Scientist: The target is the bacterial guanyl-specific ribonuclease Sa: MKLITKGFSLLLSSLTLIGLSPLAEGKATFQPITEETGTTITAQRQMSTLPINQLPREAQITINLIYKGGPFPYRQDGTIFRNREKRLPPAPVGYYREYTVPTPGSPNRGARRLVTGQGNEIYYTGDHYRSFVRVQ

The starting binder is a nanobody: EVQLQASGGGLVQPGGSLRLSCAASGISILFARMSWYRQAPGKQREVVATIAIANNIKYQDSVEGRFTISRDMAKNTVYLQMNSLKPEDTAVYFCNANKRSEGEEEYWGQGTQVTVSS

Here is the predicted structure of the unmutated complex.
């Protein structure tokens, strides 16, 4: 007769490998946490981070413009980012602003963005706000 | 370890000028809202000037037009140019960095004394 392991069962470490790798192209990945007690895993630990020098060059240039306060190449730059899908930490409307990261050769603004917070946070997305990495 | 080294205080006559410096180490001022605070004897510490991302600058009303906050990213240093100093500007001045990560990280420098006296 095998015993009932003490409420264990939950999080099989199938969070093994794959989608866990941080991606330099700005896709955020959650770092998996394995609970040895079988307790509820904390779902959101931290956002993936990238140093400035590992961002695309156009993002680095855009960060410099943001720091200077402009001028910006697109009329949408510096407008409010509302964080409606709540992928960034909760904050009042107006806390976040968005900026275009130009995609070379693109006839439009592309999918690359920087988002800033009033606490000087900088986030990067390569997929039009579907995922973020924090810039450090 | 984060350190904020404030300097440039001193004794000056009314109408004079001083320039305070805050050299940061262990933190990039790019990622922090940088502020100057002051505390006069017997008073609460109060914010004097703040500089944030996108060159978003705010001043306390009593210093606006006389004080200028600025920064030098190459030196990782924030400045407070204080002109037209008045006796009521006499205080210990503190540099402050506020960095938002998973929570709020706040760092304070040592104060530098500014005395405006005839």
């Amino acid at each position: 007769m095998k015993l009932i392991t003490k409420g264990f069962s939950l999080l099989l470490s199938s969070l093994t490998l794959i989608g866990l790798s941080p991606l330099a192209e700005g896709k955020a990945t959650f770092q998996p946490i394995t609970e040895e007690t079988g307790t509820t895993i904390t779902a959101q630990r931290q956002m993936s981070t990238l140093p400035i020098n590992q961002l695309p060059r156009e993002a680095q240039i855009t960060i410099n413009l943001i720091y200077k306060g402009g001028p910006f190449p697109y009329r949408q730059d510096g407008t409010i980012f509302r964080n409606r899908e709540k992928r960034l930490p909760p904050a009042p409307v107006g806390y976040y602003r968005e900026y275009t990261v130009p995609t070379p050769g693109s006839p439009n603004r592309g999918a690359r963005r920087l988002v800033t917070g009033q606490g000087n946070e900088i986030y990067y997305t390569g997929d039009h706000y579907r995922s973020f990495v924090r810039v450090q | 370890e984060v350190q904020l080294q404030a300097s440039g205080g001193g004794l000056v006559q009314p109408g004079g000028s001083l320039r305070l410096s805050c050299a940061a180490s262990g933190i990039s001022i790019l990622f922090a809202r940088m502020s100057w605070y002051r505390q006069a004897p017997g008073k609460q510490r109060e914010v004097v000037a703040t500089i944030a991302i996108a060159n978003n600058i705010k001043y306390q009303d009593s210093v606006e037009g006389r004080f200028t906050i600025s920064r030098d990213m190459a030196k990782n240093t924030v400045y407070l140019q204080m002109n037209s100093l008045k006796p009521e500007d006499t205080a210990v001045y503190f540099c402050n960095a506020n960095k938002r990560s998973e929570g709020e990280e706040e760092y304070w420098g040592q104060g530098t004394q500014v005395t405006v006296s005839s």

Numbering runs sequentially along each chain. How does the nanobody sit?

Colleague: All the structures and outcomes here are computed, not measured. In the binder's CDR1, L30 rests against target Y67, and F31 against target I52, I122, V135 and Q136. The backbones of binder L30 and A32 hydrogen-bond to target N120, and binder R33 bonds to the backbone of target Q118.

In CDR2, I53 lies against target I66, T116, N120 and I122, with a backbone bond to N120, while A54 pairs backbone to backbone with I66. Framework residues R71 and M73 lean on target Y67. In CDR3, R100 lies along target E121, hydrogen-bonds to target Y95 and makes a backbone bond to target R134.

Scientist: Quick check on the binder mutation I53L: predicted gain, loss, or wash?

Colleague: Gain. Leucine keeps all of isoleucine's partners, while binder R100 loses its backbone bond to target R134. Those contacts don't explain the improvement, though leucine's branching may suit this largely hydrophobic site better. I53L becomes the parent sequence, the one we build on and compare against.

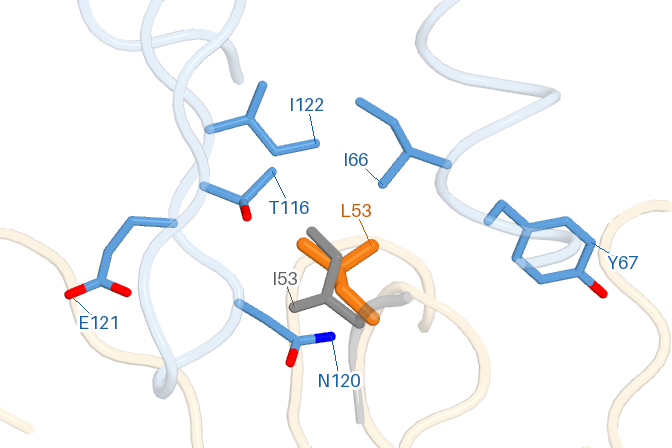
I53L near target I66, T116, N120 and I122, with the old binder overlaid on the new pose, the old side chain gray, the new orange and target residues blue. Throughout, dashed lines are the polar contacts of just the one model drawn; the discussion ignores those that don't recur across predictions.

Scientist: Could L53S+R100W+S101E cost the binder some of its modelled grip?

Colleague: Yes, a great deal, and no reliable pose emerges. Serine probably cannot fill leucine's place beside target I66 and I122. But the CDR3 mutations also add bulk by target E121 and negative charge by R134, so the blame can't be assigned.

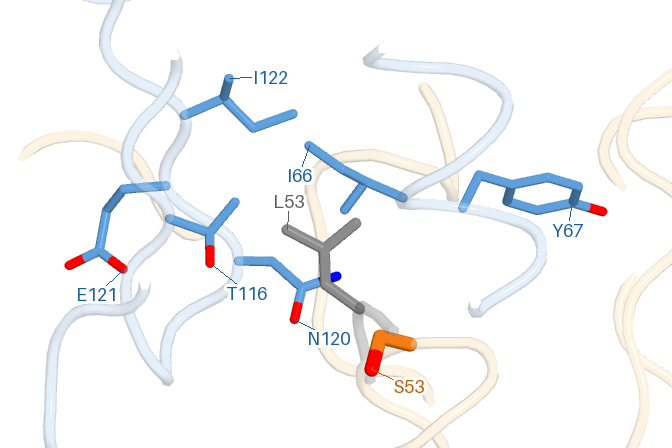
L53S, overlaid on the parent pose, near target I66, T116, N120 and I122.

Scientist: Is the L53Y+N55Y variant predicted to retain less affinity than the parent sequence?

Colleague: Yes, far less, and its placement is uncertain. Binder N55 only skims target I66 through G69, whereas L53 sits against I66 and I122. Either tyrosine may be too bulky for this part of CDR2.

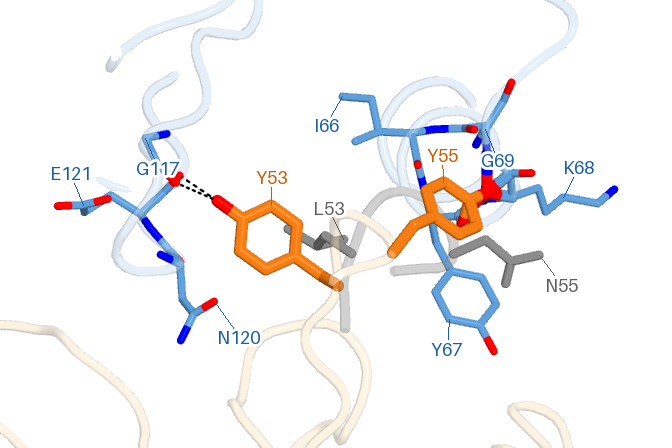
L53Y+N55Y near target I66, Y67, K68, G69 and N120.

Scientist: What do the predictions make of L30E+F31Y: gain, loss, or wash?

Colleague: A large loss, with no dependable pose. In the parent, binder L30 meets target I63, Y67 and I122, and F31 meets I52, I122, V135 and Q136. Burying a carboxylate or a hydroxyl on that mostly nonpolar surface is plausibly costly, though the two mutations aren't separated.

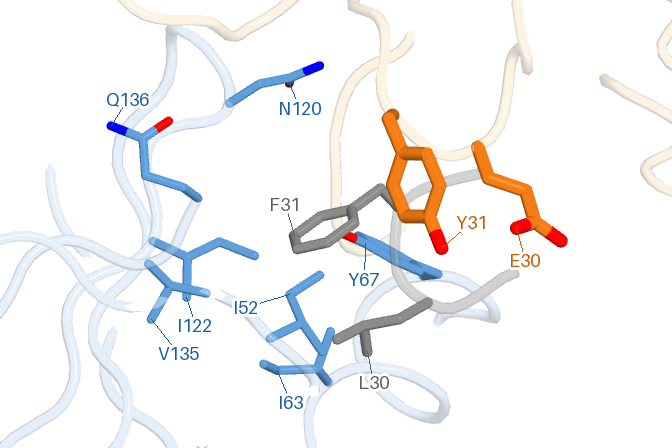
L30E+F31Y near target I52, I63, Y67, I122 and V135.

Scientist: Could F31V+A54L loosen the predicted grip?

Colleague: Yes, it loosens. Valine keeps only target Q136 among phenylalanine's partners. Binder L54 preserves the backbone bond to target I66 and adds packing there, but L53 loses I66 and R33 loses its bond to target Q118. Binder L30 reaches target I52, and N55 and R71 gain bonds to target Y67, apparently without compensating. The missing ring is a plausible but unproven cause.

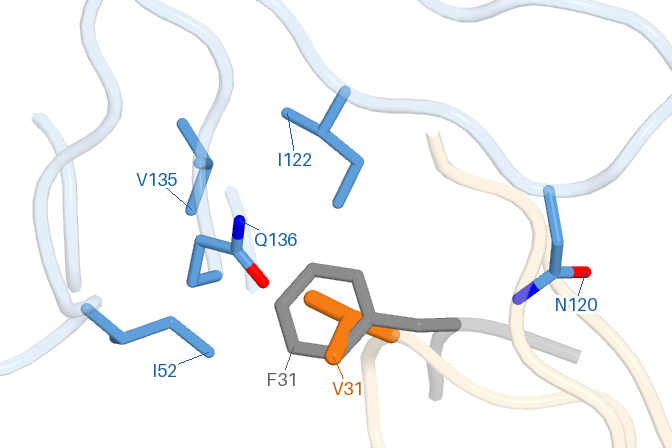
F31V near target I52, I122, V135 and Q136.

Scientist: Does L53W+R100F+E106N retain less computed affinity than the parent sequence?

Colleague: Yes, much less, and it finds no settled position. Tryptophan may overcrowd leucine's site by target T116 and I122. Phenylalanine also replaces the arginine lying along target E121, while binder E106 has no lasting contact to lose. None is tested alone.

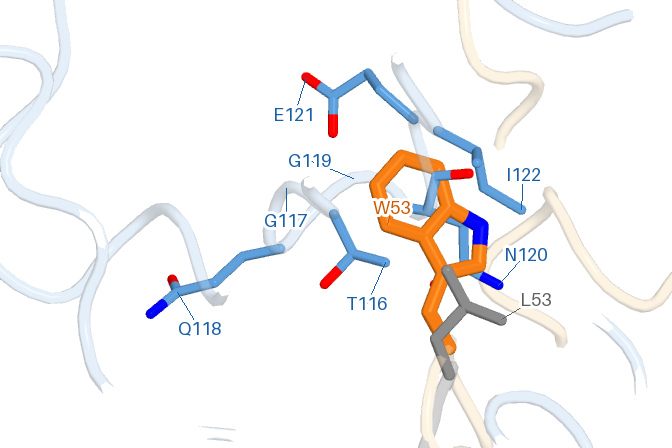
L53W, overlaid on the parent pose, near target T116, N120 and I122.

Scientist: And N98K+E104I: a predicted gain, loss, or wash?

Colleague: Gain. Binder position 98 grazes target G119 before and after, and position 104 goes from no persistent contact to brushing target L3. Binder R100 recovers its backbone bond to target R134. The benefit may be indirect, through CDR3's shape or its more positive charge. Both mutations join I53L in the parent sequence.

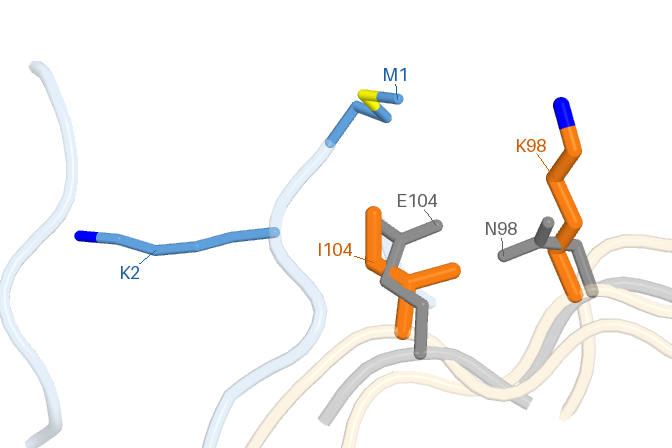
N98K+E104I with target M1 and K2.

Scientist: Could K99N cost the binder some of its expected grip?

Colleague: Yes, it weakens. Lysine and asparagine both just graze target G119, so direct contacts don't explain it. The pose moves, which suggests that binder K99 may help position CDR3.

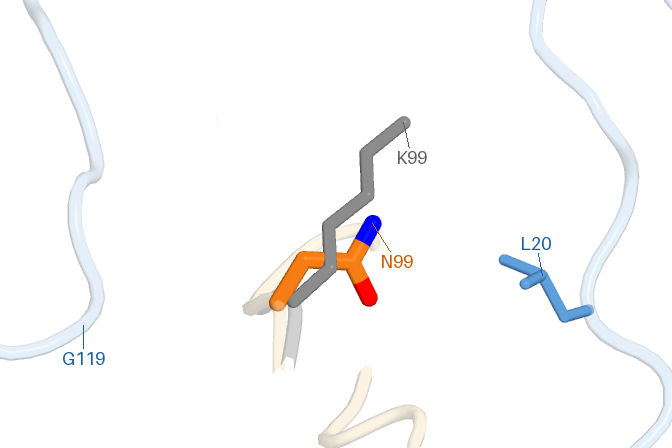
K99N near target L20 and G119, with the old binder overlaid on the new pose.

Scientist: Is R33N+A52T+L53Q predicted to hold less affinity than the parent sequence?

Colleague: Yes, far less, with no trustworthy pose. Asparagine may be too short for binder R33's bond to the target Q118 backbone, and glutamine brings a polar amide into L53's hydrophobic site. Binder A52 has only a glancing contact with target N120. The effects can't be separated here.

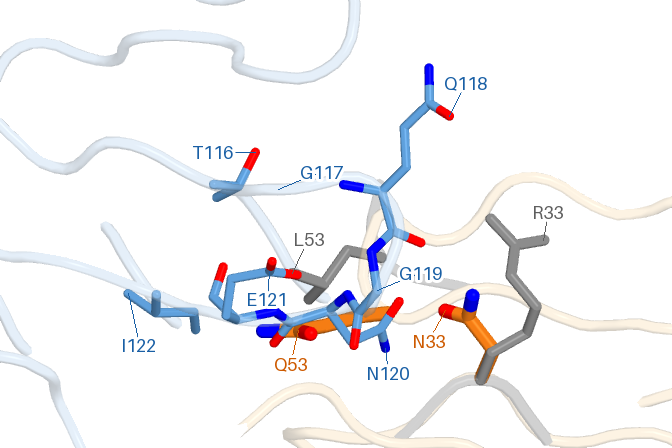
R33N+L53Q, overlaid on the parent pose, near target T116, Q118, N120 and I122.

Scientist: Quick check on A54P+R100M+I104G: modelled gain, loss, or wash?

Colleague: A heavy loss, and the placement is unresolved. Proline lacks an amide hydrogen and restricts the backbone, which could disrupt binder A54's pairing with target I66. Methionine cannot reproduce R100's bond to target Y95, and glycine may make CDR3 floppier. Any of these could contribute.

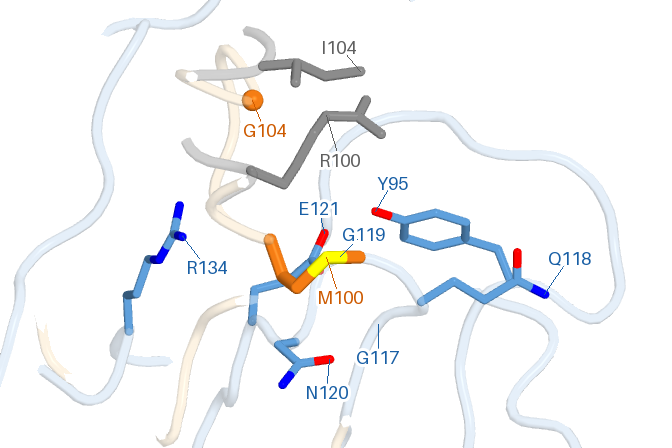
R100M+I104G, overlaid on the parent pose, near target Y95, E121 and R134.

Scientist: Could L30K+I104L weaken the predicted hold?

Colleague: Yes, severely, leaving no convincing pose. Lysine brings a charge to where binder L30 meets target Y67 and I122. That seems likelier to matter than a conservative swap at 104, which only brushes target L3. It echoes the variant carrying L30E, though neither isolates position 30.

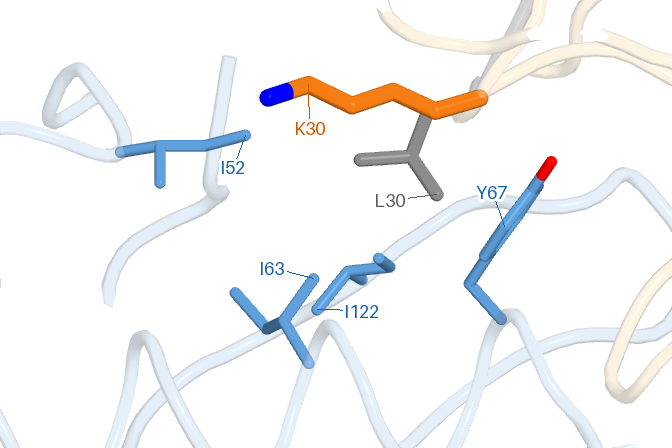
L30K, overlaid on the parent pose, near target I52, I63, Y67 and I122.

Scientist: Does the E102D variant retain less predicted affinity than the parent sequence?

Colleague: Yes, far less. Binder E102 forms a salt bridge with target R45, whereas aspartate makes no sustained contact, and the pose changes. The charge is identical, so being one methylene shorter may leave the carboxylate out of reach.

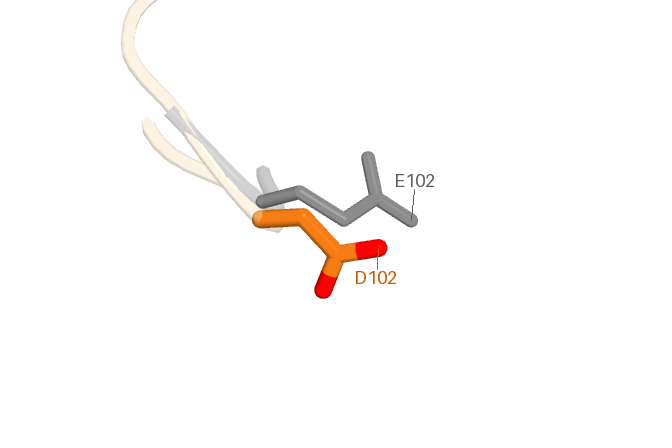
E102D, with the old binder overlaid on the new pose and no target residue near enough to draw.

Scientist: How does R33K+R100V+S101K come out in the predictions: gain, loss, or wash?

Colleague: Gain. Binder V100 gives up arginine's bond to target Y95, but keeps E121 and the backbone bond to R134, and adds packing against G119. K33 trades the bond to target Q118 for light contact with Q118 through N120, and position 101 still only skims R134.

The pose shifts, perhaps because compact valine lets CDR3 settle differently, though no single mutation can take the credit. Neither arginine's side-chain bond appears essential. All three mutations enter the parent sequence.

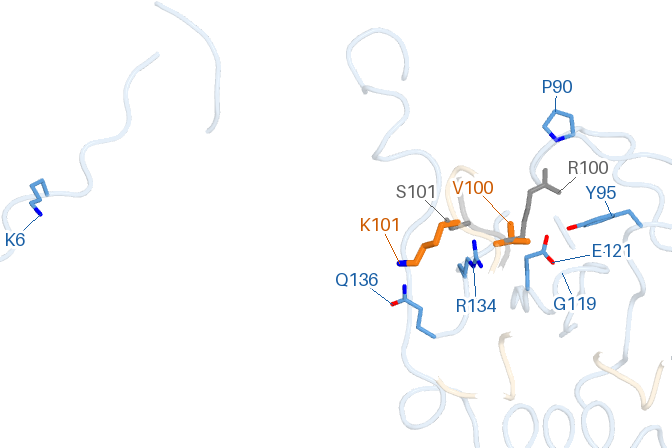
R100V+S101K near target Y95, G119, E121 and R134.

Scientist: Could F31Y+L53I+K98G cost some of the computed grip?

Colleague: Yes, a lot, and no clear pose remains. Isoleucine at 53 is compatible with the starting pose, and binder K98 only grazes target G119, though glycine could loosen its loop. Since both variants with F31Y fare badly, I suspect the hydroxyl near target I52, I122 and V135, but it is never tried alone.

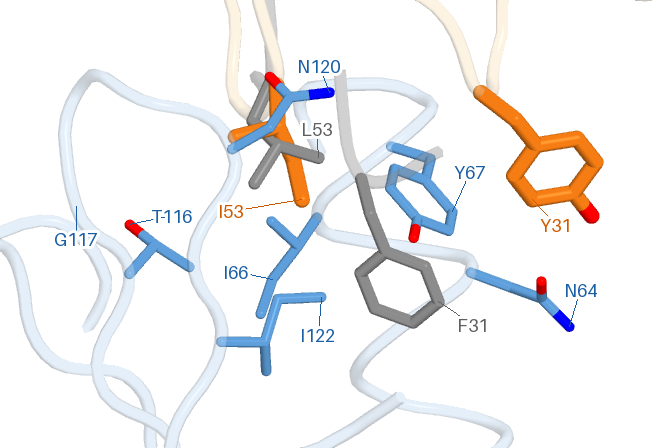
F31Y+L53I near target I66, Y67, T116, N120 and I122.

Scientist: Is N55D expected to retain less affinity than the parent sequence?

Colleague: Yes, far less, and the binder can't be placed with confidence. Binder N55's faint contacts with target I66 through G69 don't explain so large an effect. Aspartate is about the same size, so its charge or the loss of a hydrogen-bond donor may be responsible, even with target K68 nearby.

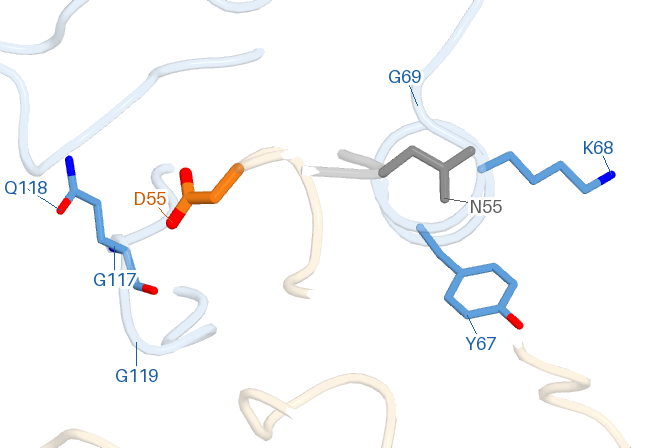
N55D, overlaid on the parent pose, near target Y67, K68 and G69.

Scientist: Now L30P+L53G+K98W: predicted gain, loss, or wash?

Colleague: A large loss, without a credible pose. Binder L30 and L53 both contact target I122 and make backbone bonds to N120. Proline could distort the first site and glycine empties the second, while tryptophan adds bulk near target G119. Their shares are unknown.

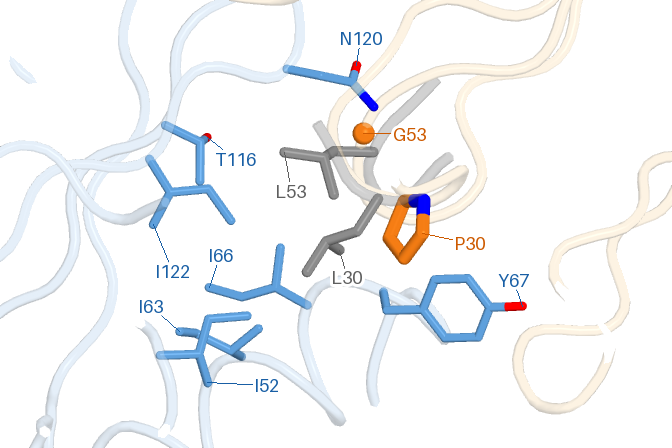
L30P+L53G, overlaid on the parent pose, near target I63, I66, Y67, N120 and I122.

Scientist: Could A32R+L53S+A54Q reduce the modelled grip?

Colleague: Yes, sharply, and the pose is in doubt. Binder A32 and A54 make backbone bonds to target N120 and I66, respectively, and longer side chains might disturb those close approaches. Serine again removes L53's hydrophobic bulk, which could be enough by itself.

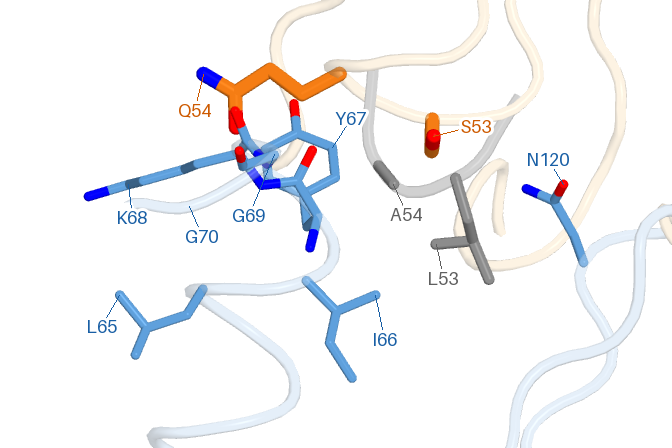
L53S+A54Q, overlaid on the parent pose, near target I66, Y67, K68 and N120.

Scientist: Does the A52T variant retain less predicted affinity than the parent sequence?

Colleague: No, about the same. Binder T52 brushes target Q118 as well as alanine's neighbour N120. The pose adjusts, binder K33 gains a salt bridge with target E36, and V100 loses its packing against G119, changes that may cancel. This suggests A52T is not the main problem in R33N+A52T+L53Q, although the background differs. The parent sequence keeps alanine.

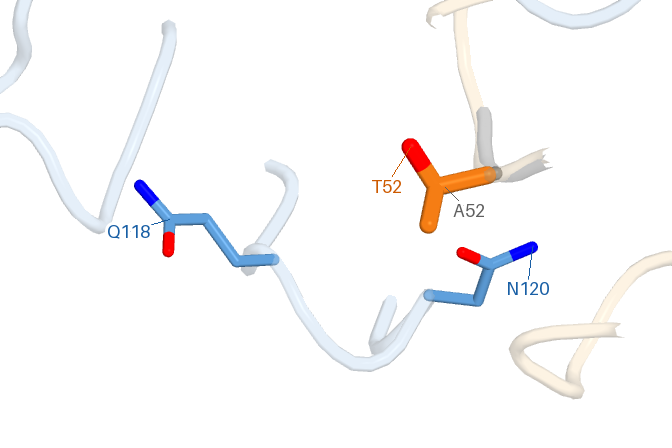
A52T near target Q118 and N120, with the old binder overlaid on the new pose.

Scientist: Which design comes out best overall?

Colleague: The one carrying R33K+I53L+N98K+R100V+S101K+E104I. It is predicted to bind far better than the start, and its interface is modelled with confidence.

Its sequence is: EVQLQASGGGLVQPGGSLRLSCAASGISILFAKMSWYRQAPGKQREVVATIALANNIKYQDSVEGRFTISRDMAKNTVYLQMNSLKPEDTAVYFCNAKKVKEGIEEYWGQGTQVTVSS

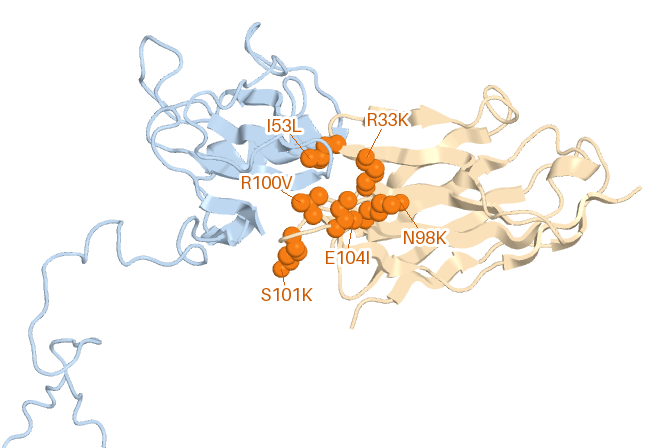
The final complex, with the target pale blue, the binder pale orange and side chains that differ from the start as orange spheres.

Scientist: So what does this target want from a binder?

Colleague: The predictions favor hydrophobic side chains of the right size around target I122: leucine at binder 30, reaching target I63 and Y67; phenylalanine at 31, reaching I52 and V135; and leucine at 53, reaching I66 and T116. Backbone bonds frame that core, from binder 30, 32 and 53 to target N120, from 54 to I66, and from 100 to R134. Framework R71 and M73 both rest against target Y67 and hydrogen-bond to it.

They also favor alanine at binder 32 and 54 and, together with the lysines at 33 and 101, a compact valine at 100 against target G119 and E121. Position 52 accepts alanine or threonine. Single mutations argue for keeping binder N55, K99 and E102, although none is a main contact in the final interface.

What they disfavor, mostly on the evidence of combined mutations, is charge at binder 30, a smaller or hydroxyl-bearing residue at 31, a tiny, polar or aromatic one at 53, and proline where the backbone bonds to the target.